Interviewer: What chemical problem does this site on a rosid thioglucosidase pose?

Designer: Its helices set hydrophobic side chains among charged ones. A binder has to cover the oily surface without stranding charges away from water or a partner. All structures and binding effects here are computed, not measured in a laboratory.

Interviewer: The target sequence is: MVNHVKDGRLPTFTPEESSMLKGSYDFIGINYYSSSYVKDVPCATENISMSTDSCVMVIGERNGVPIGPKAGSDWLLIYPKGIRDLLLYAKFKFNDPVLYITENGVDEANLGQIFLNDDLRIDYYTHHLKMVQDAISMGVHVKGYFAWSLLDNFEWAEGYTVRFGLVFVDFENGRKRYPKKSARWFRRWLKGDYNGTNQQVAVI

The starting minibinder, 71 residues long, is: MKTFTIKSKKNLEDIFDALRELLKKDDGVKEAKLFPDLDGDVEENILSVVAVVVPEDGGDIYVETYNVKVN

The predicted pose of the binder on its target:
């Protein structure tokens, strides 16, 4: 009976192969933006909505203290430790896979005017990349990092009310493009990374 | 963030061993993998520790940060 535990390839095969790994999973992609607290609630308190199926309540603060600063979207609470925690979770949950961070970024409210001095975005990337570095130092196999986003664009439910880009796009004036402060910062970060981190990080 | 108090130990490994024992006895933890929290604030006798936790009740693993006050 020992041989069936050799690398986990033995086919007890549950049909849950489709659970996640449709095909080779040479890697797992992770999109991360925000974290929140959750609280268990009784499932019998609500009708059959998606919230009642989860039996939790998503909370942005605890004891009056927010988990982190709010970005342009109400749901985007800035919590850099969350990307490190998620990377560690994936490492231990999925047997140490190769990971790519396929989206990471922050928005600012669209103020209806050109605004290029986006220090909040620089701070966001600085702290999140530091947390990615920490996860790598703890043994997580991060092979790439892709910032969201190069350009301001349509953001689904928020539409054009928020801006995620490293480059400002003037939606009402011919979609003219103006690099933000964060675009110059990111270029310098990519060029000045001599500690070996760039060989484990691929950016836009 | 939960704080644990541990009597002074000679090194980090001994502090981690003590924290792991407290987690198993008091916090419903079956196993924990511990790392120093490199982003934690440096305070005179408080360590920040990142843990990957296997809960005793068979629930999903989770990642948590603990403060350890060393007396």
């Amino acid at each position: 009976m020992v041989n069936h535990v050799k690398d986990g390839r033995l086919p007890t095969f549950t049909p849950e192969e489709s659970s996640m790994l449709k095909g080779s999973y040479d890697f797992i992609g992770i999109n991360y933006y925000s974290s929140s607290y959750v609280k268990d609630v009784p499932c019998a308190t609500e009708n059959i909505s998606m919230s009642t199926d989860s039996c939790v309540m998503v909370i942005g603060e605890r004891n009056g203290v927010p988990i982190g600063p709010k970005a342009g979207s109400d749901w985007l609470l800035i919590y850099p430790k969350g990307i490190r925690d998620l990377l560690l979770y994936a490492k231990f949950k999925f047997n140490d896979p190769v990971l790519y961070i396929t989206e990471n970024g922050v928005d600012e409210a669209n103020l209806g005017q050109i605004f290029l001095n986006d220090d909040l975005r620089i701070d966001y990337y600085t702290h999140h990349l530091k947390m990615v570095q920490d996860a790598i130092s703890m043994g997580v196999h991060v092979k790439g990092y892709f910032a969201w986003s190069l350009l301001d664009n349509f953001e689904w439910a928020e539409g054009y009310t928020v801006r995620f880009g490293l480059v400002f796009v003037d939606f009402e004036n011919g979609r003219k493009r103006y690099p933000k402060k964060s675009a110059r910062w990111f270029r310098r970060w990519l060029k000045g990374d001599y500690n070996g981190t760039n060989q484990q990080v691929a950016v836009i | 963030m939960k704080t644990f108090t541990i009597k002074s130990k000679k090194n980090l490994e001994d502090i981690f061993d003590a924290l792991r024992e407290l987690l198993k006895k008091d916090d419903g933890v079956k196993e924990a993998k511990l790392f120093p929290d490199l982003d934690g604030d440096v305070e005179e006798n408080i360590l920040s520790v990142v843990a990957v936790v296997v809960p005793e009740d068979g629930g999903d693993i989770y990642v948590e940060t603990y403060n350890v006050k060393v007396n």

How do they meet?

Designer: The binder's strands and loops lie against the target's Leu88, Tyr89, Phe92, Met131 and Met138, with salt bridges to its Arg84 and Lys93.

Interviewer: What happens when the binder's leucine 38 goes to valine and aspartate 39 to glutamate?

Designer: Predicted affinity hardly moves, so neither edit is kept. Loop residue 38 only grazes the target either way. Glu39 adds packing against the target's Lys130 but brings negative charge near its Asp134, effects that may cancel.

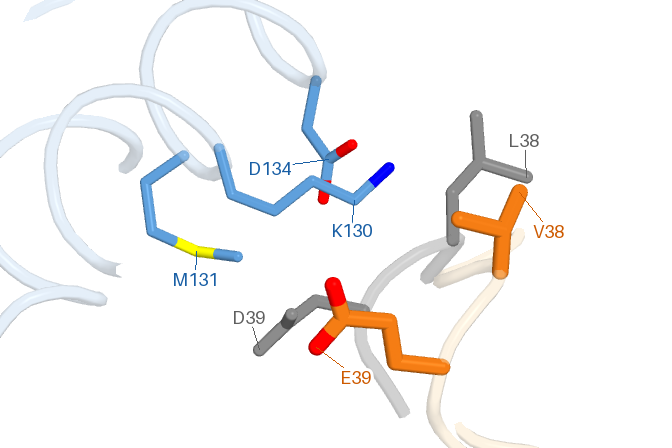
Leucine 38 to valine and aspartate 39 to glutamate near the target's Lys130, Met131 and Asp134, with old side chains gray, new ones orange and target residues blue. Dashes in these pictures mark polar contacts in a single prediction; a bond that most other predictions lack is treated as absent in the text.

Interviewer: And leucine 38 to proline with threonine 65 to aspartate?

Designer: This mutant is predicted to bind better and becomes the best design so far. Pro38 packs against the target's Asp134. On strand 4, Thr65 only brushed the target's Arg84, whereas Asp65 forms salt bridges with both Arg84 and Lys81. The binder's Asp39 also trades packing on Met131 for a salt bridge with Lys130. Charge pairing and a stiffer loop could both contribute.

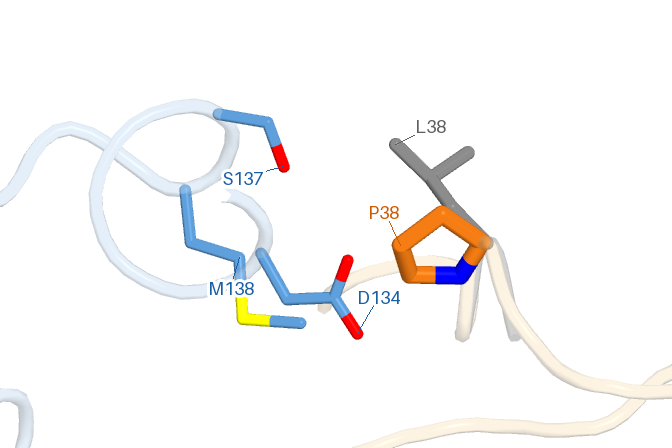
Leucine 38 to proline, with the target's Asp134, Ser137 and Met138.

Interviewer: Building on that, what about valine 52 to leucine and valine 63 to lysine?

Designer: They are expected to reduce affinity sharply, and no reliable complex emerges. Val52 on strand 3 covered the target's Leu88 and Phe92, and Val63 on strand 4 its Asp85 and Leu88. Extra bulk or a buried charge may be responsible.

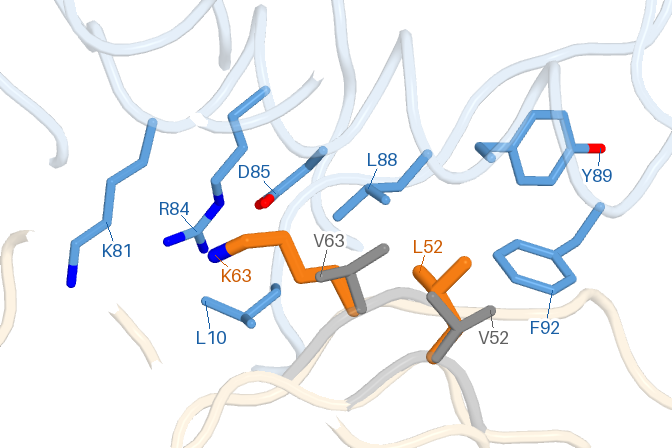
Valine 52 to leucine and valine 63 to lysine, overlaid near the target's Asp85, Leu88 and Phe92.

Interviewer: Proline 36 to valine, together with glutamate 64 to proline?

Designer: The pair is predicted to be very harmful, leaving the binder's placement uncertain. Pro36 only skimmed the target's Met138 and Glu64 had no stable contact, so contacts explain little. Proline lacks a backbone amide hydrogen and might disrupt strand 4.

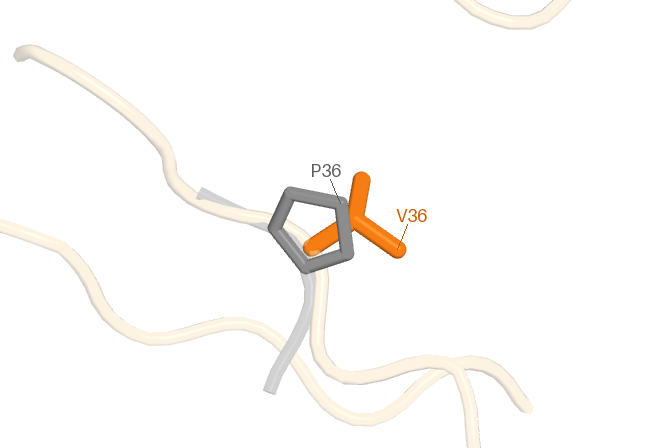
Proline 36 to valine, with no target residue near enough to draw.

Interviewer: How does isoleucine 61 to leucine fare?

Designer: It is predicted to be harmless, but offers no gain, so Ile61 stays. Both side chains pack from this loop against the target's Tyr89, Phe92 and Lys93, suggesting room for either hydrophobic shape.

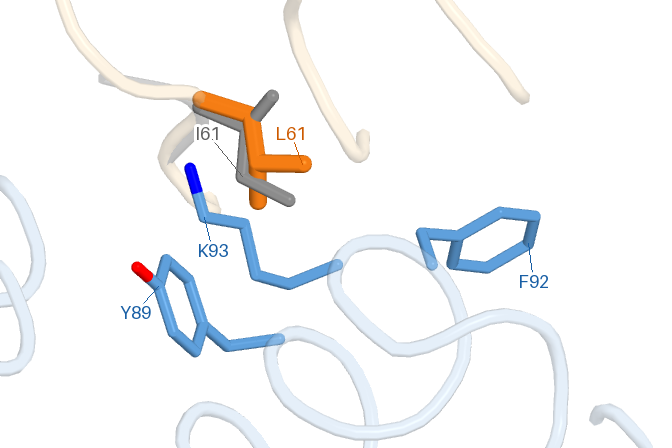
Isoleucine 61 to leucine, beside the target's Tyr89, Phe92 and Lys93.

Interviewer: Suppose isoleucine 61 goes to aspartate and glutamate 64 to phenylalanine?

Designer: That mutant is predicted to bind far worse, with no dependable arrangement on the target. Asp61 would put a charge where isoleucine covered two aromatic rings, a plausible cost, though Phe64 may share the blame.

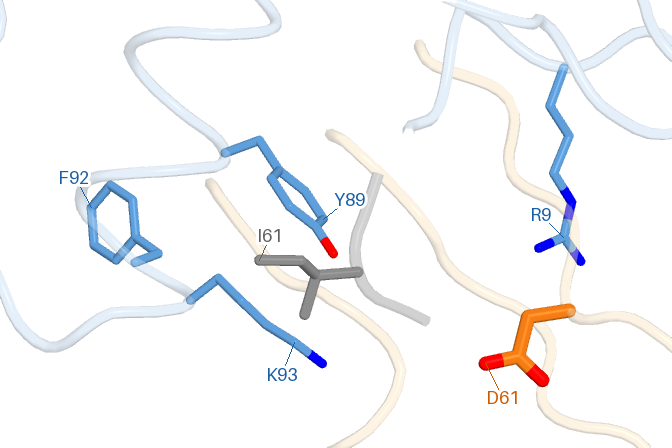
Isoleucine 61 to aspartate, overlaid near the target's Tyr89, Phe92 and Lys93.

Interviewer: What of aspartate 37 to asparagine with isoleucine 61 to proline?

Designer: These edits are expected to reduce affinity. Asn37 removes a loop charge near the target's Asp134 but only grazes its Arg84. Pro61 gives up isoleucine's three-way packing and just brushes Tyr89, which looks the likelier cause.

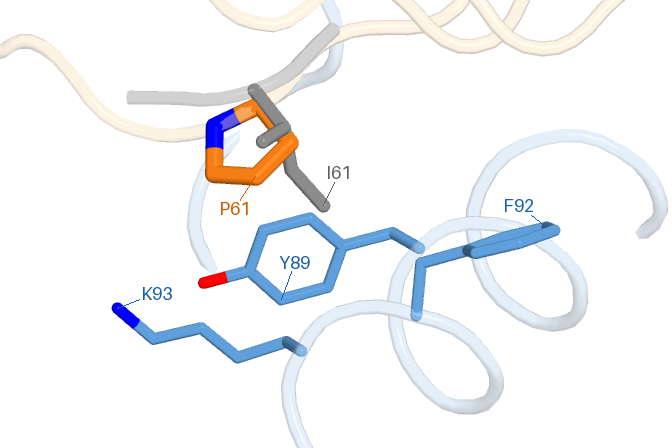
Isoleucine 61 to proline, with the target's Tyr89, Phe92 and Lys93.

Interviewer: And aspartate 39 to asparagine alone?

Designer: Affinity is expected to stay about level, and the edit is dropped. Asp39 paired with the target's Lys130 but sat near its like-charged Asp134. Asn39 hydrogen-bonds to both, perhaps giving up as much attraction as repulsion.

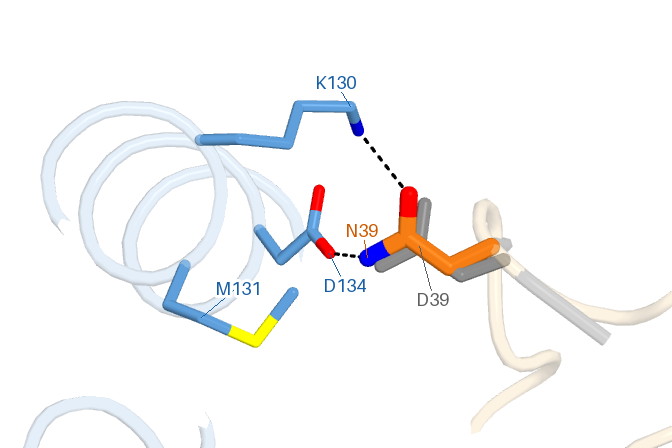
Aspartate 39 to asparagine, near the target's Lys130, Met131 and Asp134.

Interviewer: What does aspartate 60 to histidine do?

Designer: It is predicted to be harmful. From its loop, Asp60 packed against and hydrogen-bonded to the target's Tyr89, and formed a salt bridge with Lys93. His60 holds none of these contacts, and neighboring Ile61 loses Lys93 too. The carboxylate appears to anchor this loop.

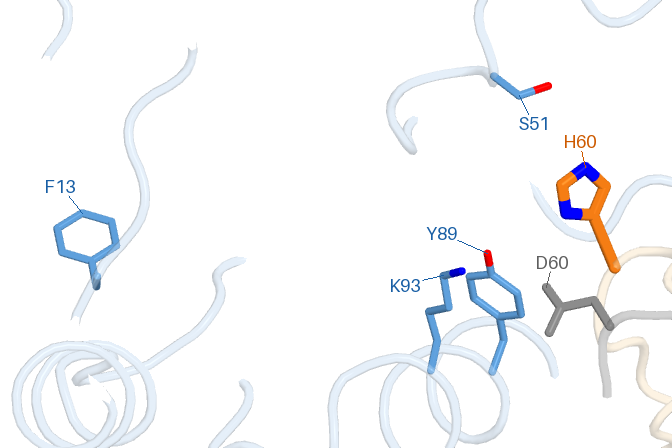
Aspartate 60 to histidine, with the target's Tyr89 and Lys93.

Interviewer: Phenylalanine 35 to methionine, plus tyrosine 62 to glutamate?

Designer: The mutant is predicted to bind much worse, and its position cannot be trusted. Phe35 on strand 2 covered the target's Phe92 and Met138, while Tyr62 on strand 4 lay against its Arg9. Losing either ring could matter.

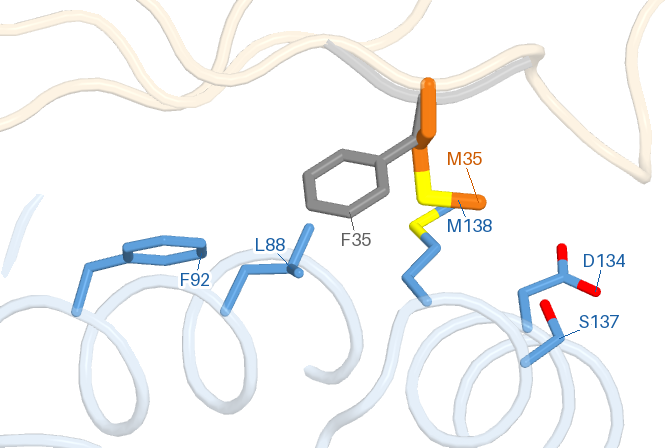
Phenylalanine 35 to methionine, overlaid near the target's Leu88, Phe92 and Met138.

Interviewer: How about valine 52 to glutamine with isoleucine 61 to leucine?

Designer: A large loss of affinity is expected, again without a credible complex. Leu61 alone was tolerated, which points to Gln52. Its longer, polar side chain probably suits the target's Leu88 and Phe92 poorly.

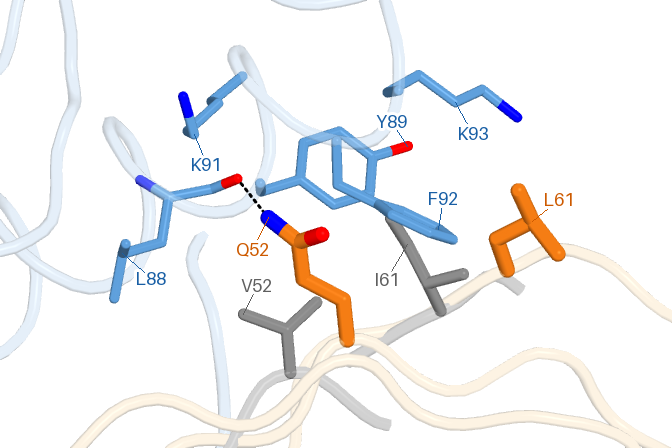
Valine 52 to glutamine and isoleucine 61 to leucine, near the target's Leu88, Tyr89 and Phe92.

Interviewer: And isoleucine 6 to valine with valine 42 to lysine?

Designer: Together they are predicted to be helpful, giving a new best design so far. Neither position, on strand 1 and in a loop respectively, touches the target steadily before or after, so contacts don't explain the gain.

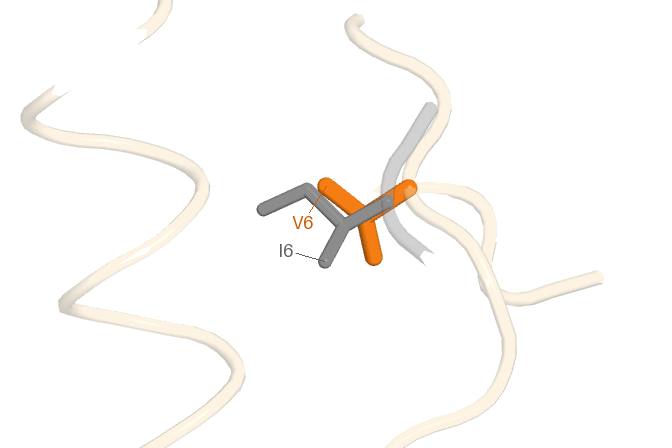
Isoleucine 6 to valine, with no target residue within drawing range.

Interviewer: With those in place, what about aspartate 39 to serine?

Designer: This edit is expected to enhance affinity and is carried forward. Ser39 replaces the salt bridge and the nearby like charge with hydrogen bonds to the target's Lys130 and Asp134. Asparagine made those bonds without a gain, so serine's smaller size may matter. The binder's Pro38 now reaches Met138 and its Val63 reaches Leu10, although Val52 loses Leu88.

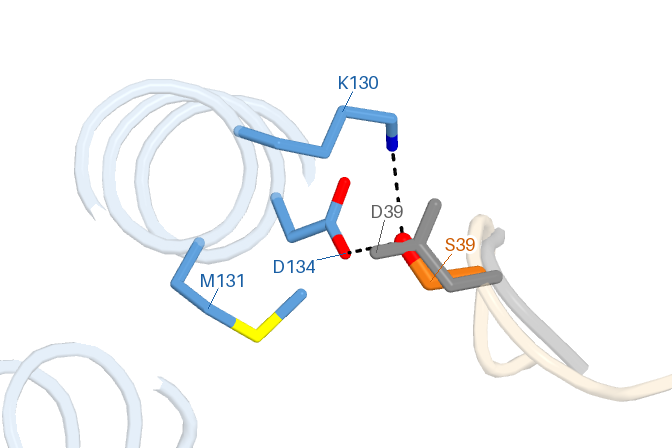
Aspartate 39 to serine, near the target's Lys130, Met131 and Asp134.

Interviewer: Glutamate 64 to aspartate?

Designer: Predicted binding is essentially unchanged, and Glu64 stays. It only skims the target's loop at Gly8, Arg9 and Leu10, so the shorter Asp64 probably loses little by falling out of reach.

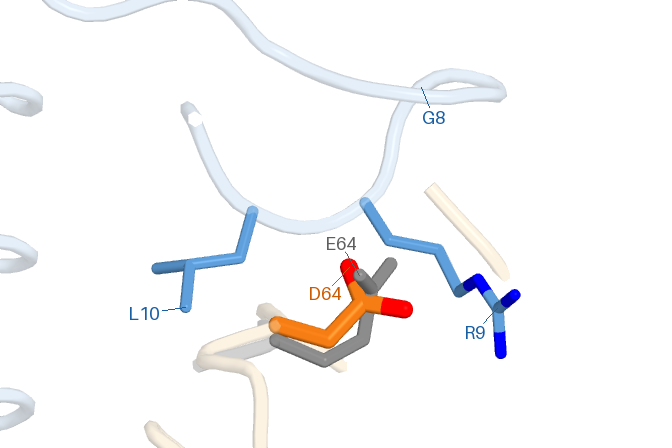
Glutamate 64 to aspartate, with the target's Gly8, Arg9 and Leu10.

Interviewer: What follows from aspartate 60 to leucine and valine 63 to alanine?

Designer: They are predicted to be strongly harmful. Leu60 cannot pair with the target's Lys93 and only brushes Tyr89. Ala63 keeps contact with the target's Asp85 but loses Leu10 and Leu88. The salt bridge that the binder's Asp37 has by now regained with Arg84 also goes. Either edit could be costly.

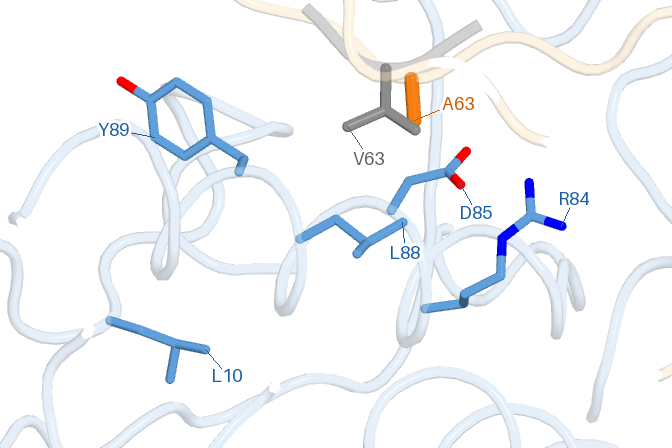
Valine 63 to alanine, beside the target's Leu10, Asp85 and Leu88.

Interviewer: And aspartate 57 to serine with aspartate 60 to glutamate?

Designer: This mutant is predicted to bind about as well, and is not kept. Loop residue 57 makes no lasting contact either way. Glu60 preserves the interactions with the target's Tyr89 and Lys93, suggesting that the acid matters more than its length.

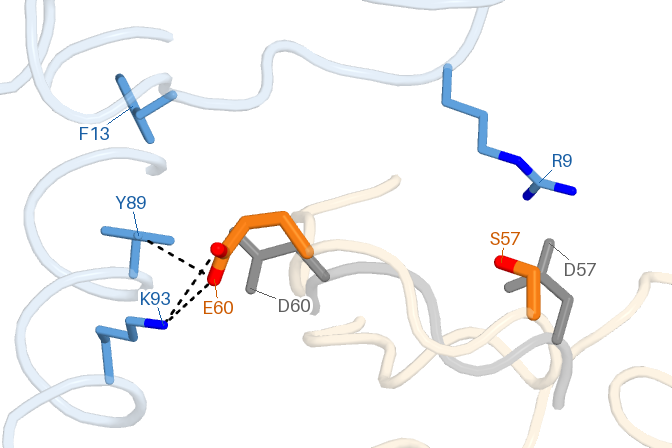
Aspartate 57 to serine and aspartate 60 to glutamate, near the target's Tyr89 and Lys93.

Interviewer: What about aspartate 37 to leucine with aspartate 60 to valine?

Designer: Affinity is expected to fall steeply. The salt bridges to the target's Arg84 and Lys93 vanish, along with the hydrogen bond to Tyr89. Both hydrophobic replacements only graze the surface, apparently offering little in return.

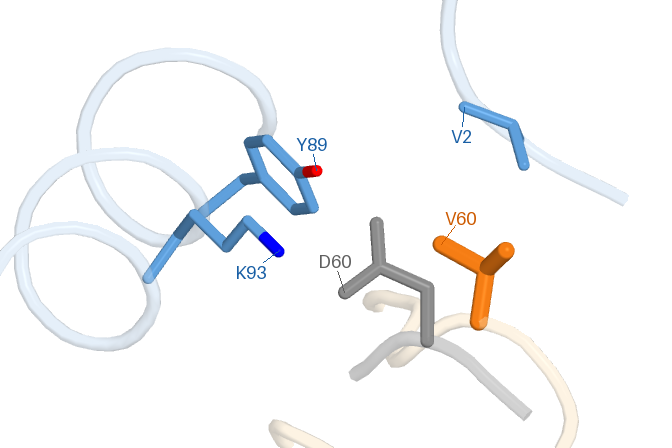
Aspartate 60 to valine, with the target's Tyr89 and Lys93.

Interviewer: Which design is best overall?

Designer: The one carrying Val6, Pro38, Ser39, Lys42 and Asp65. It has a confidently modelled interface and is predicted to bind far better than the start.

Its sequence is: MKTFTVKSKKNLEDIFDALRELLKKDDGVKEAKLFPDPSGDKEENILSVVAVVVPEDGGDIYVEDYNVKVN

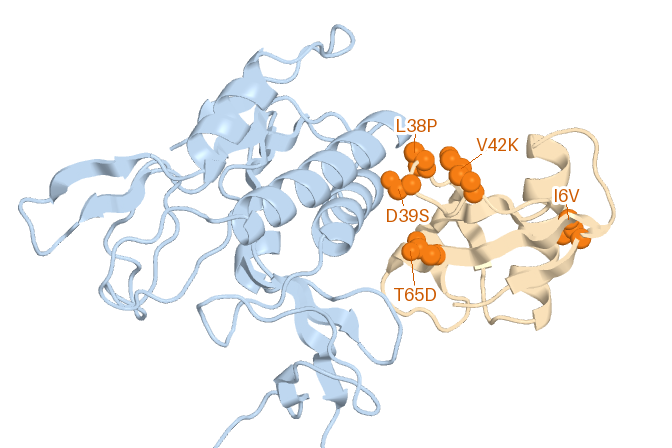
The final complex, with the target pale blue, the binder pale orange and side chains that differ from the start as orange spheres.

Interviewer: So what does this target want from a binder?

Designer: The predictions favor a hydrophobic center, with the binder's Phe35, Val52, Val63 and isoleucine or leucine at 61 covering the target's Leu88, Tyr89, Phe92 and Met138. Around it, they favor an acid at binder position 60 for Tyr89 and Lys93, and a small, neutral hydrogen-bonding serine at 39 for Lys130 and Asp134. Pro38 beside the target's Asp134 and Asp65 facing its Lys81 and Arg84 are favored as a pair.

They argue against replacing the acid at 60 with histidine or a hydrophobic residue. With less certainty, because those edits came in pairs, they also disfavor polar or charged side chains in the center, shrinking Val63, losing the rings at 35 and 62, and proline at 61 or 64.